# A nanobody against a PIN domain: reading an interface one substitution at a time

## The two chains

The target is a PIN domain nuclease from an unclassified member of the Syntrophobacterales. The binder is a nanobody, a single antibody domain that meets its target mainly through three loops, CDR1, CDR2 and CDR3. Residues are numbered sequentially along each chain as shown.

Target: MIAVDTNILVRYAVKDDRRQTLLATNFLASHQCYVLKTVLLELIWVLSSPLGYQLGRAMVVGRVRHILGLPTVAMEEALQAAQALDWYLGLVQSCRLNQILTNDSGY

Starting binder: QVQLVESGGGLVQPGGSLRLSCAASRSSRLGYLVGWYRQAPGKERESVASHVLGGGTNYADSVKGRFTISRDNAKNTVYLQMNSLKPEDTAVYYCTTQASPFDDPSWGQGTQVTVSS

A model of the two together, with the target as the first chain:
């Protein structure tokens, strides 16, 4: 099992360079990969950062979940990571859920 | 904190070219993310281009195909090659770098680019 580099995950998630995307895809397909929590944080940062790809929360979560769902990928403390992704996405949804509970026709 | 020194801004006619440079001081290094932002009068600051260490690049749709970001790690410098310049590209251009999600980004002072006939 190999601890995967953030760069490989970024290339796979973004697919903005054809050659690097193919290399990352082949790496993730041919190795049993392990994602550390620090690497997950860096991936989210690169995808969401104003200096990076500026992806919205839903897009970031969708791409991260896709990677963590790959058959060759294992996540450090996977249950905690899944909960963190729910909270990251749900910060806005929690605010709207309270509004929905007070106004059924609104949401 | 990384000290950034920008150069290459100026006045240019529509259709012209400029090359912006941004060097980190000799005592510091460009971080994992580097990029260029711009801010036009009366508008919000917007991302122009970014470069991920060891990886690819990203561009705003408005500059795709005209601007090229590049990074020279040996010179500790990031560049923005701006071709086919338009009046809409008139702005203060800032370089920035960030080493990790736990560090604050460092910003240059900005360099004015004016595209006018």
């Amino acid at each position: 099992m190999i601890a995967v580099d953030t760069n490989i995950l970024v290339r796979y998630a973004v697919k903005d360079d054809r050659r690097q995307t193919l290399l990352a895809t082949n790496f993730l397909a041919s190795h049993q990969c392990y994602v550390l929590k620090t690497v997950l944080l860096e991936l989210i940062w690169v995808l969401s950062s104003p200096l990076g790809y500026q992806l919205g929360r839903a897009m970031v979560v969708g791409r991260v979940r896709h990677i963590l769902g790959l058959p060759t990928v294992a996540m450090e403390e996977a249950l905690q990571a899944a909960q963190a992704l729910d909270w990251y996405l749900g910060l806005v949804q929690s605010c709207r859920l309270n509004q929905i509970l007070t106004n059924d026709s609104g949401y | 904190q990384v000290q950034l020194v920008e150069s290459g801004g100026g006045l240019v006619q529509p259709g012209g070219s400029l090359r912006l440079s941004c060097a980190a001081s000799r005592s510091s290094r460009l971080g994992y993310l580097v990029g260029w932002y711009r801010q036009a009068p009366g508008k919000e600051r917007e991302s122009v281009a970014s470069h991920v260490l060891g990886g690819g690049t990203n561009y705003a749709d408005s500059v795709k195909g005209r601007f090229t970001i590049s990074r020279d790690n040996a010179k500790n410098t990031v560049y923005l090659q701006m071709n086919s310049l338009k009046p809409e590209d008139t702005a203060v251009y800032y370089c920035t770098t960030q080493a990790s999600p736990f560090d604050d980004p460092s910003w240059g002072q900005g360099t004015q680019v004016t595209v006018s006939s």

Every structure here is a model, and every verdict on binding comes from a computed interface score, not from an experiment.

## The site

The nanobody sits over two target helices and a loop. One helix offers Thr6, Asn7, Val10 and Arg11; the other offers Leu41, Glu42, Trp45 and Val46. The loop runs from Ser49 to Gln54, with Asp16 and Asn98 at the margins.

In the starting model, the binder's Tyr32 (CDR1) hydrogen-bonds to the target's Asn7 and packs against Trp45 and Val46. Leu33 beside it covers Trp45 and Leu51. In CDR2, Ser50 hydrogen-bonds to the loop backbone, while Val52 and Asn58 lean on Tyr53. CDR3 adds Thr96 against Leu51, and Gln98 and Pro101 against Trp45.

## CDR2 and CDR1 over the first helix

The first step combines Val52Phe + Gly55Asp + Gly56Ser in CDR2. Val52 packs on the target's Val46 and Tyr53; Gly55 lies near Arg11, and Gly56 near Arg11, Asp16 and Tyr53, both with only faint contact. Within the binding region of the binder, this trio is predicted to disfavor binding to the target, and the template stays as it was. The model settles on no reliable pose, so no new contacts can be read. Added bulk in a close-fitting loop may be the trouble, but the three changes cannot be separated.

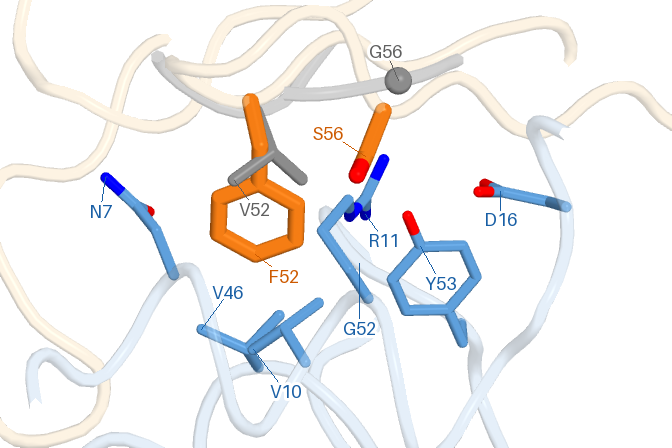
Val52Phe and Gly56Ser laid onto the earlier pose, with old side chains in gray, new ones in orange and target residues, including Val46, Tyr53 and Asp16, in blue. Each close-up shows one of several predicted models, with close polar atoms joined by dashes; the text counts only contacts that most of the models share.

The next step is a single substitution, Gly56Met, at the same glycine beside the target's Arg11, Asp16 and Tyr53. Gly56Met in the binder: by prediction, a much poorer binder than the template, which is kept. Again the placement is too uncertain to interpret. Glycine has no side chain, and a long one here probably has little room.

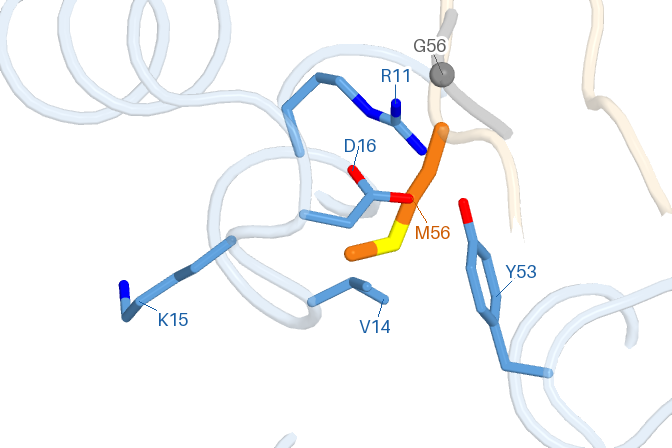
Gly56Met laid onto the earlier pose, near the target's Arg11, Asp16 and Tyr53.

In CDR1, Tyr32Trp replaces the residue that hydrogen-bonds to the target's Asn7 and packs on Trp45 and Val46. Computationally, the binder carrying Tyr32Trp binds far less favorably than the template, so Tyr32 remains. The modelled complex is not trustworthy enough to show what Trp32 touches. Tryptophan stays aromatic but is larger and lacks tyrosine's hydroxyl, which may be enough to upset the fit.

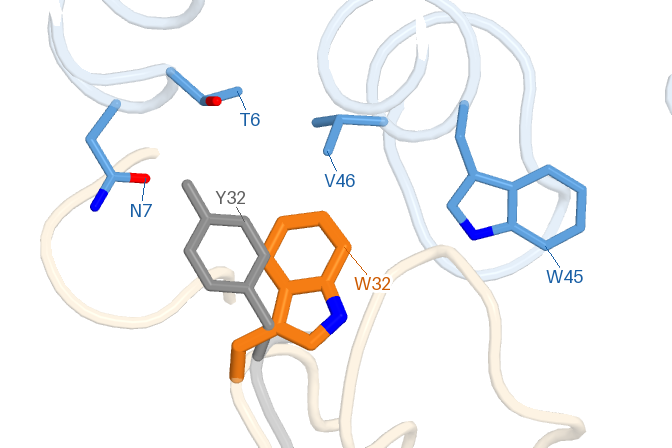
Tyr32Trp beside the target's Asn7, Trp45 and Val46.

## The CDR3 margin and the CDR2 tip

Pro105Ala lies at the end of CDR3, where the proline only grazes the target's Leu51. For Pro105Ala, the model expects binding to rise, and the substitution enters the template. Ala105 itself makes no lasting contact. Elsewhere, Val52 now packs on the target's Gly52, and the backbones of the binder's Gly54 and Gly56 hydrogen-bond to Arg11 and Asp16. In exchange, Ser47 loses its bond to Gln54 and Ser50 its bond to the backbone of Gly52. This mixed ledger does not explain the gain.

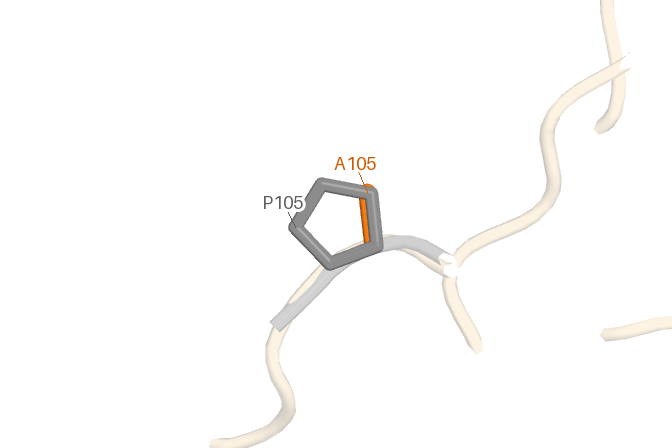
Pro105Ala, with the old binder laid onto the new pose and no target residue close enough to be drawn.

Leu53Asp changes a CDR2 residue that has only slight contact with the target's Asn7. Within the binding region of the binder, Leu53Asp is predicted to favor binding to the target, and it too is carried forward. Asp53 holds no steady contact through its side chain. A likely reason is that leucine has little to pack against here, whereas a charged residue is at ease in water.

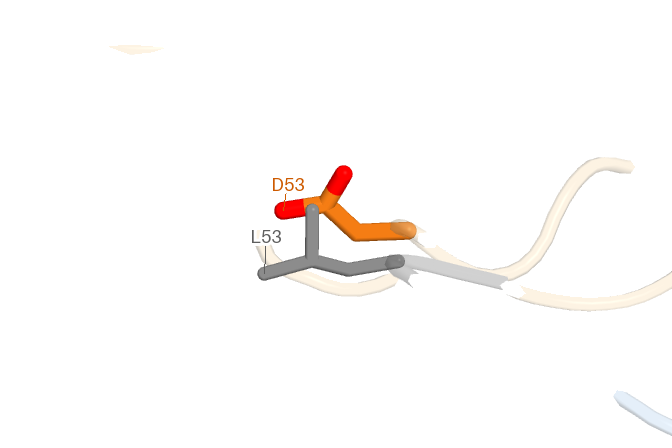
Leu53Asp at the CDR2 tip, with no target residue close enough to be drawn.

Pro101Ala returns to CDR3, where the proline now packs on both Glu42 and Trp45 of the target. Pro101Ala in the binder: likely a poorer binder than the template, which keeps its proline. Ala101 still rests on Trp45 but no longer reaches Glu42. The smaller side chain probably covers less of the surface.

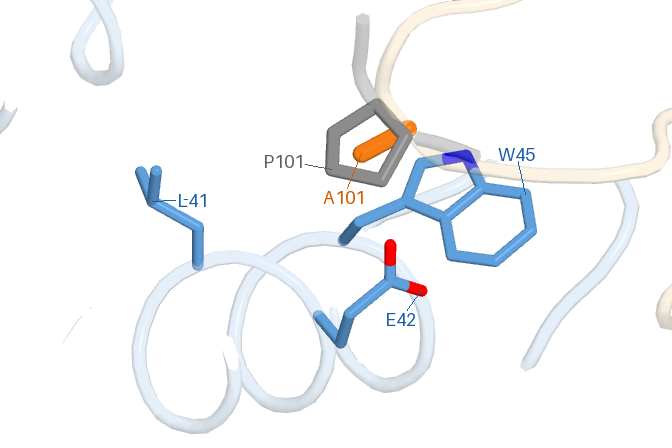
Pro101Ala near the target's Leu41, Glu42 and Trp45.

## Three loops around Glu42 and Trp45

The following step joins Tyr32Arg + Val52Leu + Pro101Ala. Tyr32 hydrogen-bonds to the target's Asn7 and packs on Asn7, Trp45 and Val46; Val52 packs on Val46, Gly52 and Tyr53; Pro101 packs on Glu42 and Trp45. Computationally, the binder carrying all three binds far more favorably than the template, and becomes the new one.

The pose shifts. Arg32 keeps a hydrogen bond to Asn7, still packs on Trp45 and adds a salt bridge with Glu42. Leu52 packs on Asn7, Val10 and Val46, while Ala101 keeps only Trp45. Tyr37, Ser47 and Ser50 gain hydrogen bonds to the target loop, though Ser50 no longer packs on Leu51 and the backbones of Gly54 and Gly56 lose bonds to Arg11 and Tyr53. The new charge pairing plausibly helps. Pro101Ala alone looked unfavorable on the same template, but the shares of Arg32 and Leu52 remain unresolved.

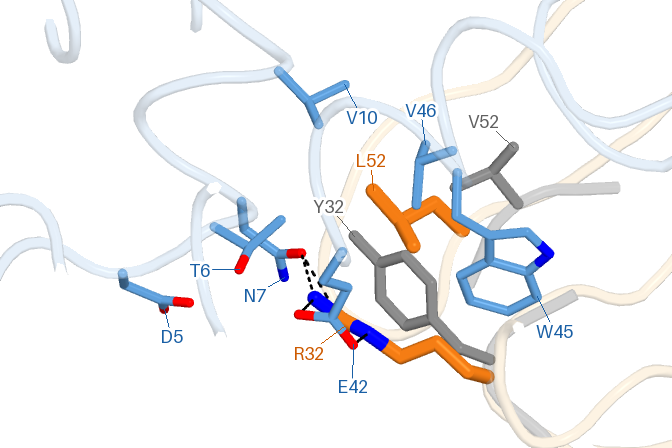
Tyr32Arg and Val52Leu among the target's Asn7, Val10, Glu42, Trp45 and Val46.

Gly55Ser + Thr96Ser + Ala101Leu spans CDR2 and CDR3. The backbone of Gly55 hydrogen-bonds to the target's Arg11, Thr96 packs on Leu51, and Ala101 packs on Trp45. For this trio, the model expects binding to fall steeply, and the template is unchanged. Ser55 now packs on Thr6 and hydrogen-bonds to Glu42, while Ser96 and Leu101 keep their predecessors' partners. The pose moves again: Tyr37 and Ser50 bond to the backbone of Leu51, but Arg32 loses Asn7, Leu33 loses Gly52 and Ser47 loses Gln54. The new contacts apparently do not repay those losses, and no single change can be blamed.

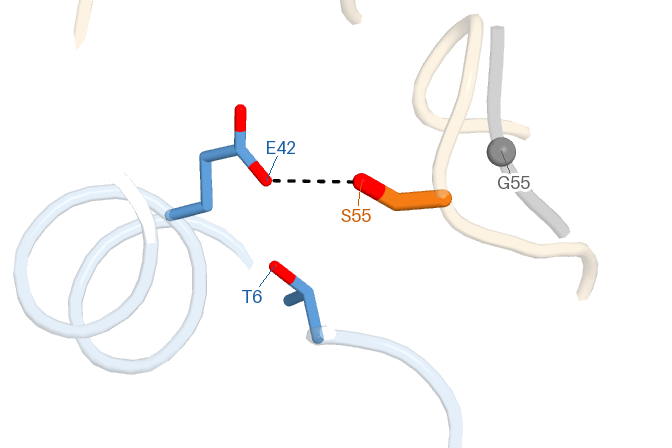
Gly55Ser near the target's Thr6 and Glu42, with the old binder laid onto the new pose.

## The far side of CDR2 and the CDR3 face

Thr57Asp alters a CDR2 residue whose backbone hydrogen-bonds to the target's Asp16. Within the binding region of the binder, Thr57Asp is predicted to have a neutral influence on binding to the target, and Thr57 is retained. Asp57 has only loose contact with Asp16 and Tyr53, while Ser50 gains a hydrogen bond to the backbone of Leu51. That gain may offset the awkward meeting of two negative charges.

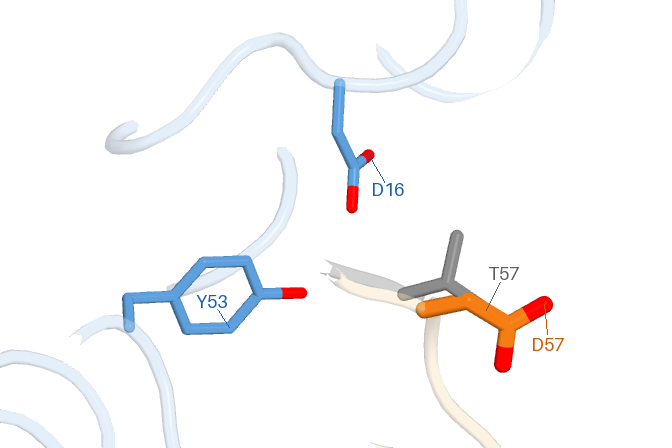
Thr57Asp near the target's Asp16 and Tyr53.

Asn58Val + Gln98Phe + Ala101Val comes next. Asn58 hydrogen-bonds to the backbone of the target's Gly52 and packs on Tyr53; Gln98 and Ala101 both pack on Trp45. The trio in the binder: by prediction, a far poorer binder than the template, which stands. No dependable arrangement emerges. Valine cannot replace asparagine's side-chain hydrogen bond, which may contribute, though the changes are not isolated.

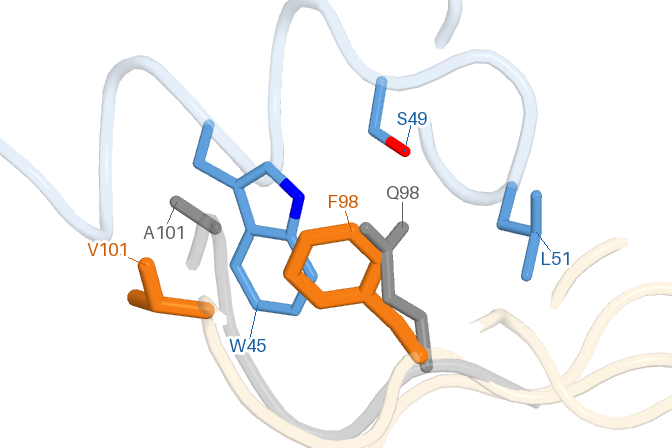
Gln98Phe and Ala101Val laid onto the earlier pose, near the target's Trp45, Ser49 and Leu51.

Gly56Asp revisits the glycine that lies lightly against the target's Arg11, Asp16 and Tyr53. Computationally, the binder carrying Gly56Asp binds far less favorably than the template, and the glycine stays. The model cannot place this variant with confidence. Since methionine fared badly here as well, the shared problem may simply be having a side chain at all.

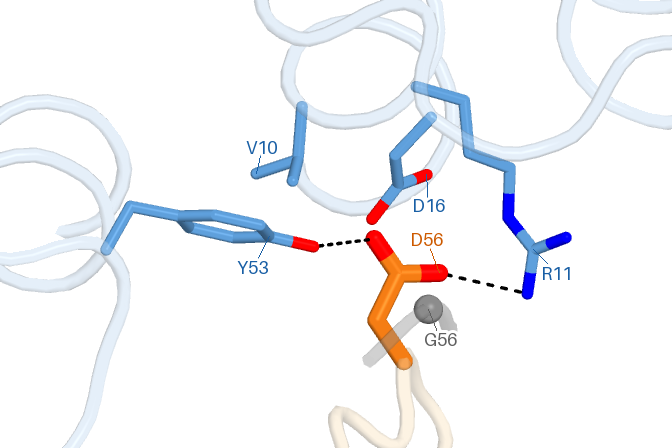
Gly56Asp near the target's Arg11, Asp16 and Tyr53.

Ser50Asn + Ser100His + Phe102Leu touches three points. Ser50 hydrogen-bonds to the backbone of the target's Gly52, Ser100 brushes Trp45, and Phe102 packs on Leu41 and Asn98. For this combination, the model expects binding to fall sharply, and none of it is adopted. The resulting pose is too doubtful to read. Leucine offers less surface than phenylalanine, one possible cost among three.

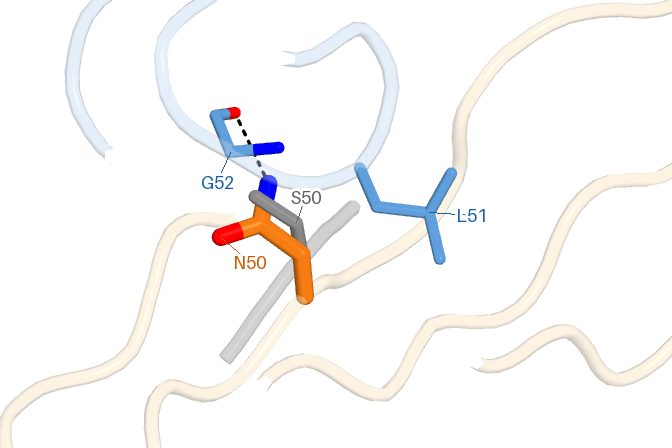
Ser50Asn near the target's Leu51 and Gly52.

## The charged contact, the loop and the glycines

Arg32Ser tests the CDR1 arginine alone, with its hydrogen bond to the target's Asn7, its salt bridge with Glu42 and its packing on Trp45. Within the binding region of the binder, Arg32Ser is predicted to disfavor binding to the target strongly, and Arg32 stays. The variant's geometry is unreliable. Serine is short and uncharged, so it cannot form the salt bridge, the likeliest reason for the drop.

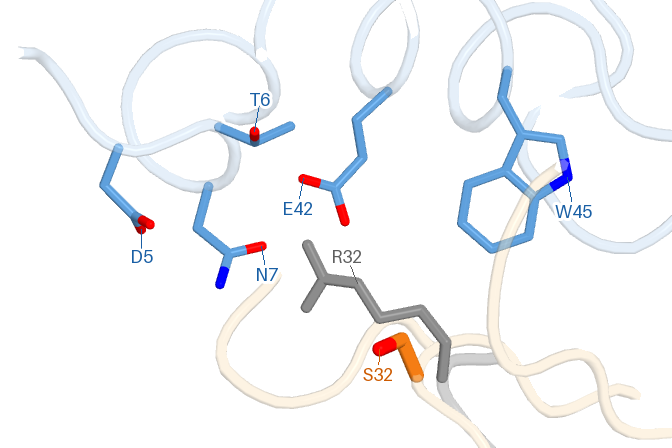
Arg32Ser near the target's Asn7, Glu42 and Trp45.

Asn58Phe isolates the CDR2 position that hydrogen-bonds to the backbone of the target's Gly52 and packs on Tyr53. Asn58Phe in the binder: likely a poorer binder than the template, which keeps asparagine. Phe58 still packs on Tyr53, and Ser50 gains a bond to the backbone of Leu51. Phenylalanine's side chain cannot hydrogen-bond to Gly52, and that loss probably outweighs the gain.

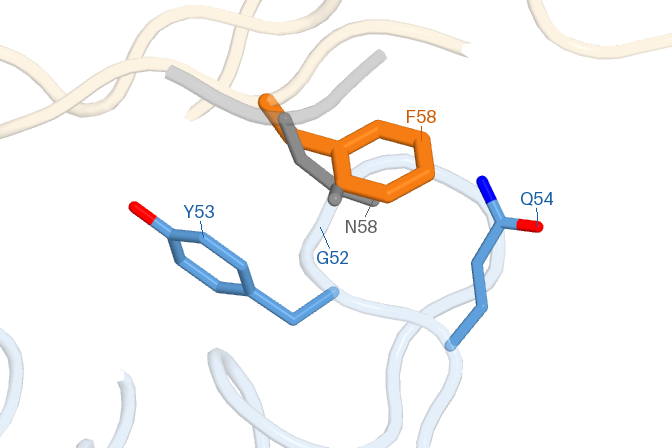
Asn58Phe near the target's Gly52, Tyr53 and Gln54.

Gly54Leu + Thr97Val + Ala99Leu adds greasy side chains in two loops. The backbone of Gly54 hydrogen-bonds to the target's Asn7, while Thr97 and Ala99 sit at the fringes of Leu51 and Trp45. Computationally, the binder carrying this trio binds far less favorably than the template, which is retained. Its contacts cannot be assigned. Leucine's bulk at Gly54 may disturb the loop, but that is not shown separately.

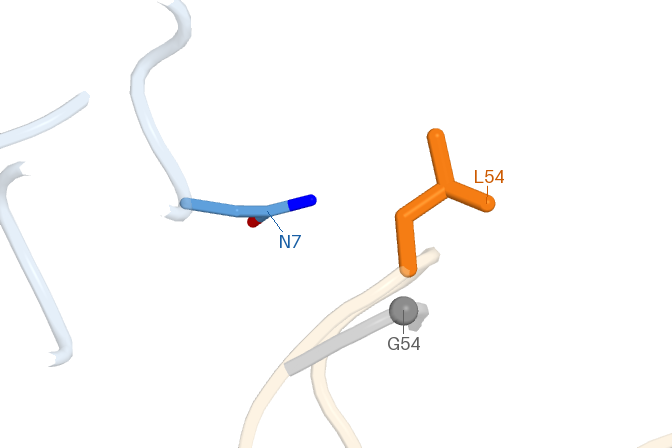
Gly54Leu near the target's Asn7.

Ser50Tyr + Asp53Ser + Thr57Arg rewrites much of CDR2. Ser50 hydrogen-bonds to the backbone of the target's Gly52, and the backbones of Asp53 and Thr57 bond to Asn7 and Asp16. For this set, the model expects binding to fall by a wide margin, and the template holds. The prediction offers no firm view of the new interface. Tyrosine is far larger than serine and may not fit against the loop, though the other two changes could matter too.

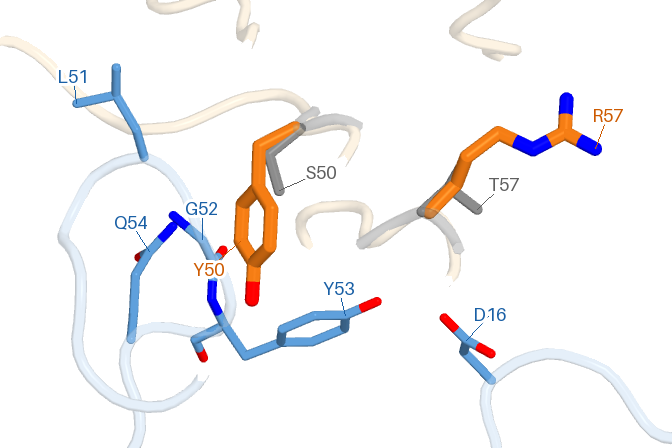
Ser50Tyr and Thr57Arg laid onto the earlier pose, near the target's Asp16, Leu51, Gly52 and Tyr53.

Leu33Gln + Gly56Ala + Thr97Ile involves all three loops. Leu33 packs on the target's Trp45, Leu51 and Gly52; Gly56 and Thr97 have weak contacts, the latter with Leu51. Within the binding region of the binder, this trio is predicted to disfavor binding to the target heavily, and the template is again unchanged. The docked arrangement is left unsettled. Polar glutamine suits a greasy patch less well than leucine, a plausible but unisolated cause.

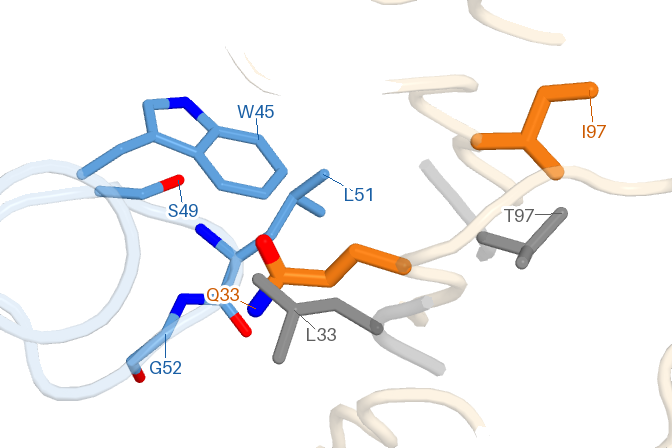
Leu33Gln and Thr97Ile near the target's Trp45, Ser49, Leu51 and Gly52.

## The assembled interface

The overall best is the template reached with Tyr32Arg + Val52Leu + Pro101Ala, which also carries Pro105Ala and Leu53Asp. It is predicted to bind far better than the starting binder, with a confidently modelled interface.

Final binder: QVQLVESGGGLVQPGGSLRLSCAASRSSRLGRLVGWYRQAPGKERESVASHLDGGGTNYADSVKGRFTISRDNAKNTVYLQMNSLKPEDTAVYYCTTQASAFDDASWGQGTQVTVSS

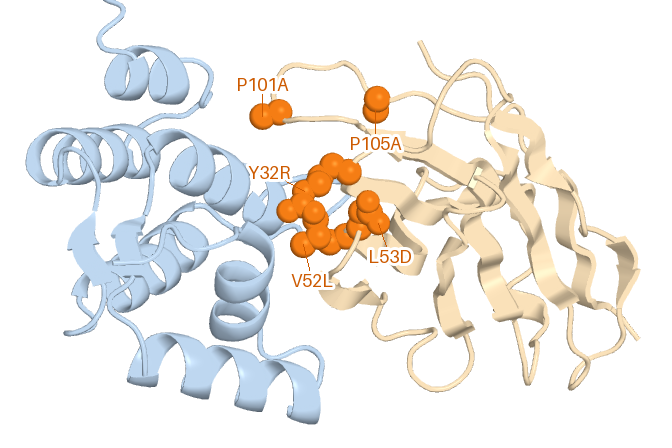
The whole final complex, with the target in pale blue, the binder in pale orange and the side chains that differ from the start as orange spheres.

## What this target wants from a binder

The predictions favor a positive, hydrogen-bonding side chain at position 32, where arginine meets the target's Glu42 and Asn7. Serine alone there is much poorer, although arginine's advantage over tyrosine was seen only alongside other changes. Next to it, leucine at 33 suits the greasy surface of Trp45 and Leu51.

In CDR2, position 52 appears to want a mid-sized aliphatic side chain against Val10 and Val46; phenylalanine did poorly, but in company. Position 50 seems to want a small hydrogen-bonding residue, and 58 an asparagine that can reach the backbone of Gly52. Position 56 is the clearest case for glycine: methionine and aspartate each fail alone, and serine and alanine fail in combinations. Glycines 54 and 55 are best left alone too, on weaker evidence. Aspartate suits the exposed position 53, and 57 tolerates aspartate without gain.

In CDR3, a compact residue at 101 fits against Trp45. Proline beat alanine in the one direct comparison, before the pose shifted, so alanine's merit in the final design is uncertain. Phenylalanine at 102 covers Leu41 and Asn98, and alanine at 105 is favored over proline.

What the predictions advise against is bulk where the loops lie close to the target, and the loss of side chains that pair with Glu42 or the backbone of Gly52.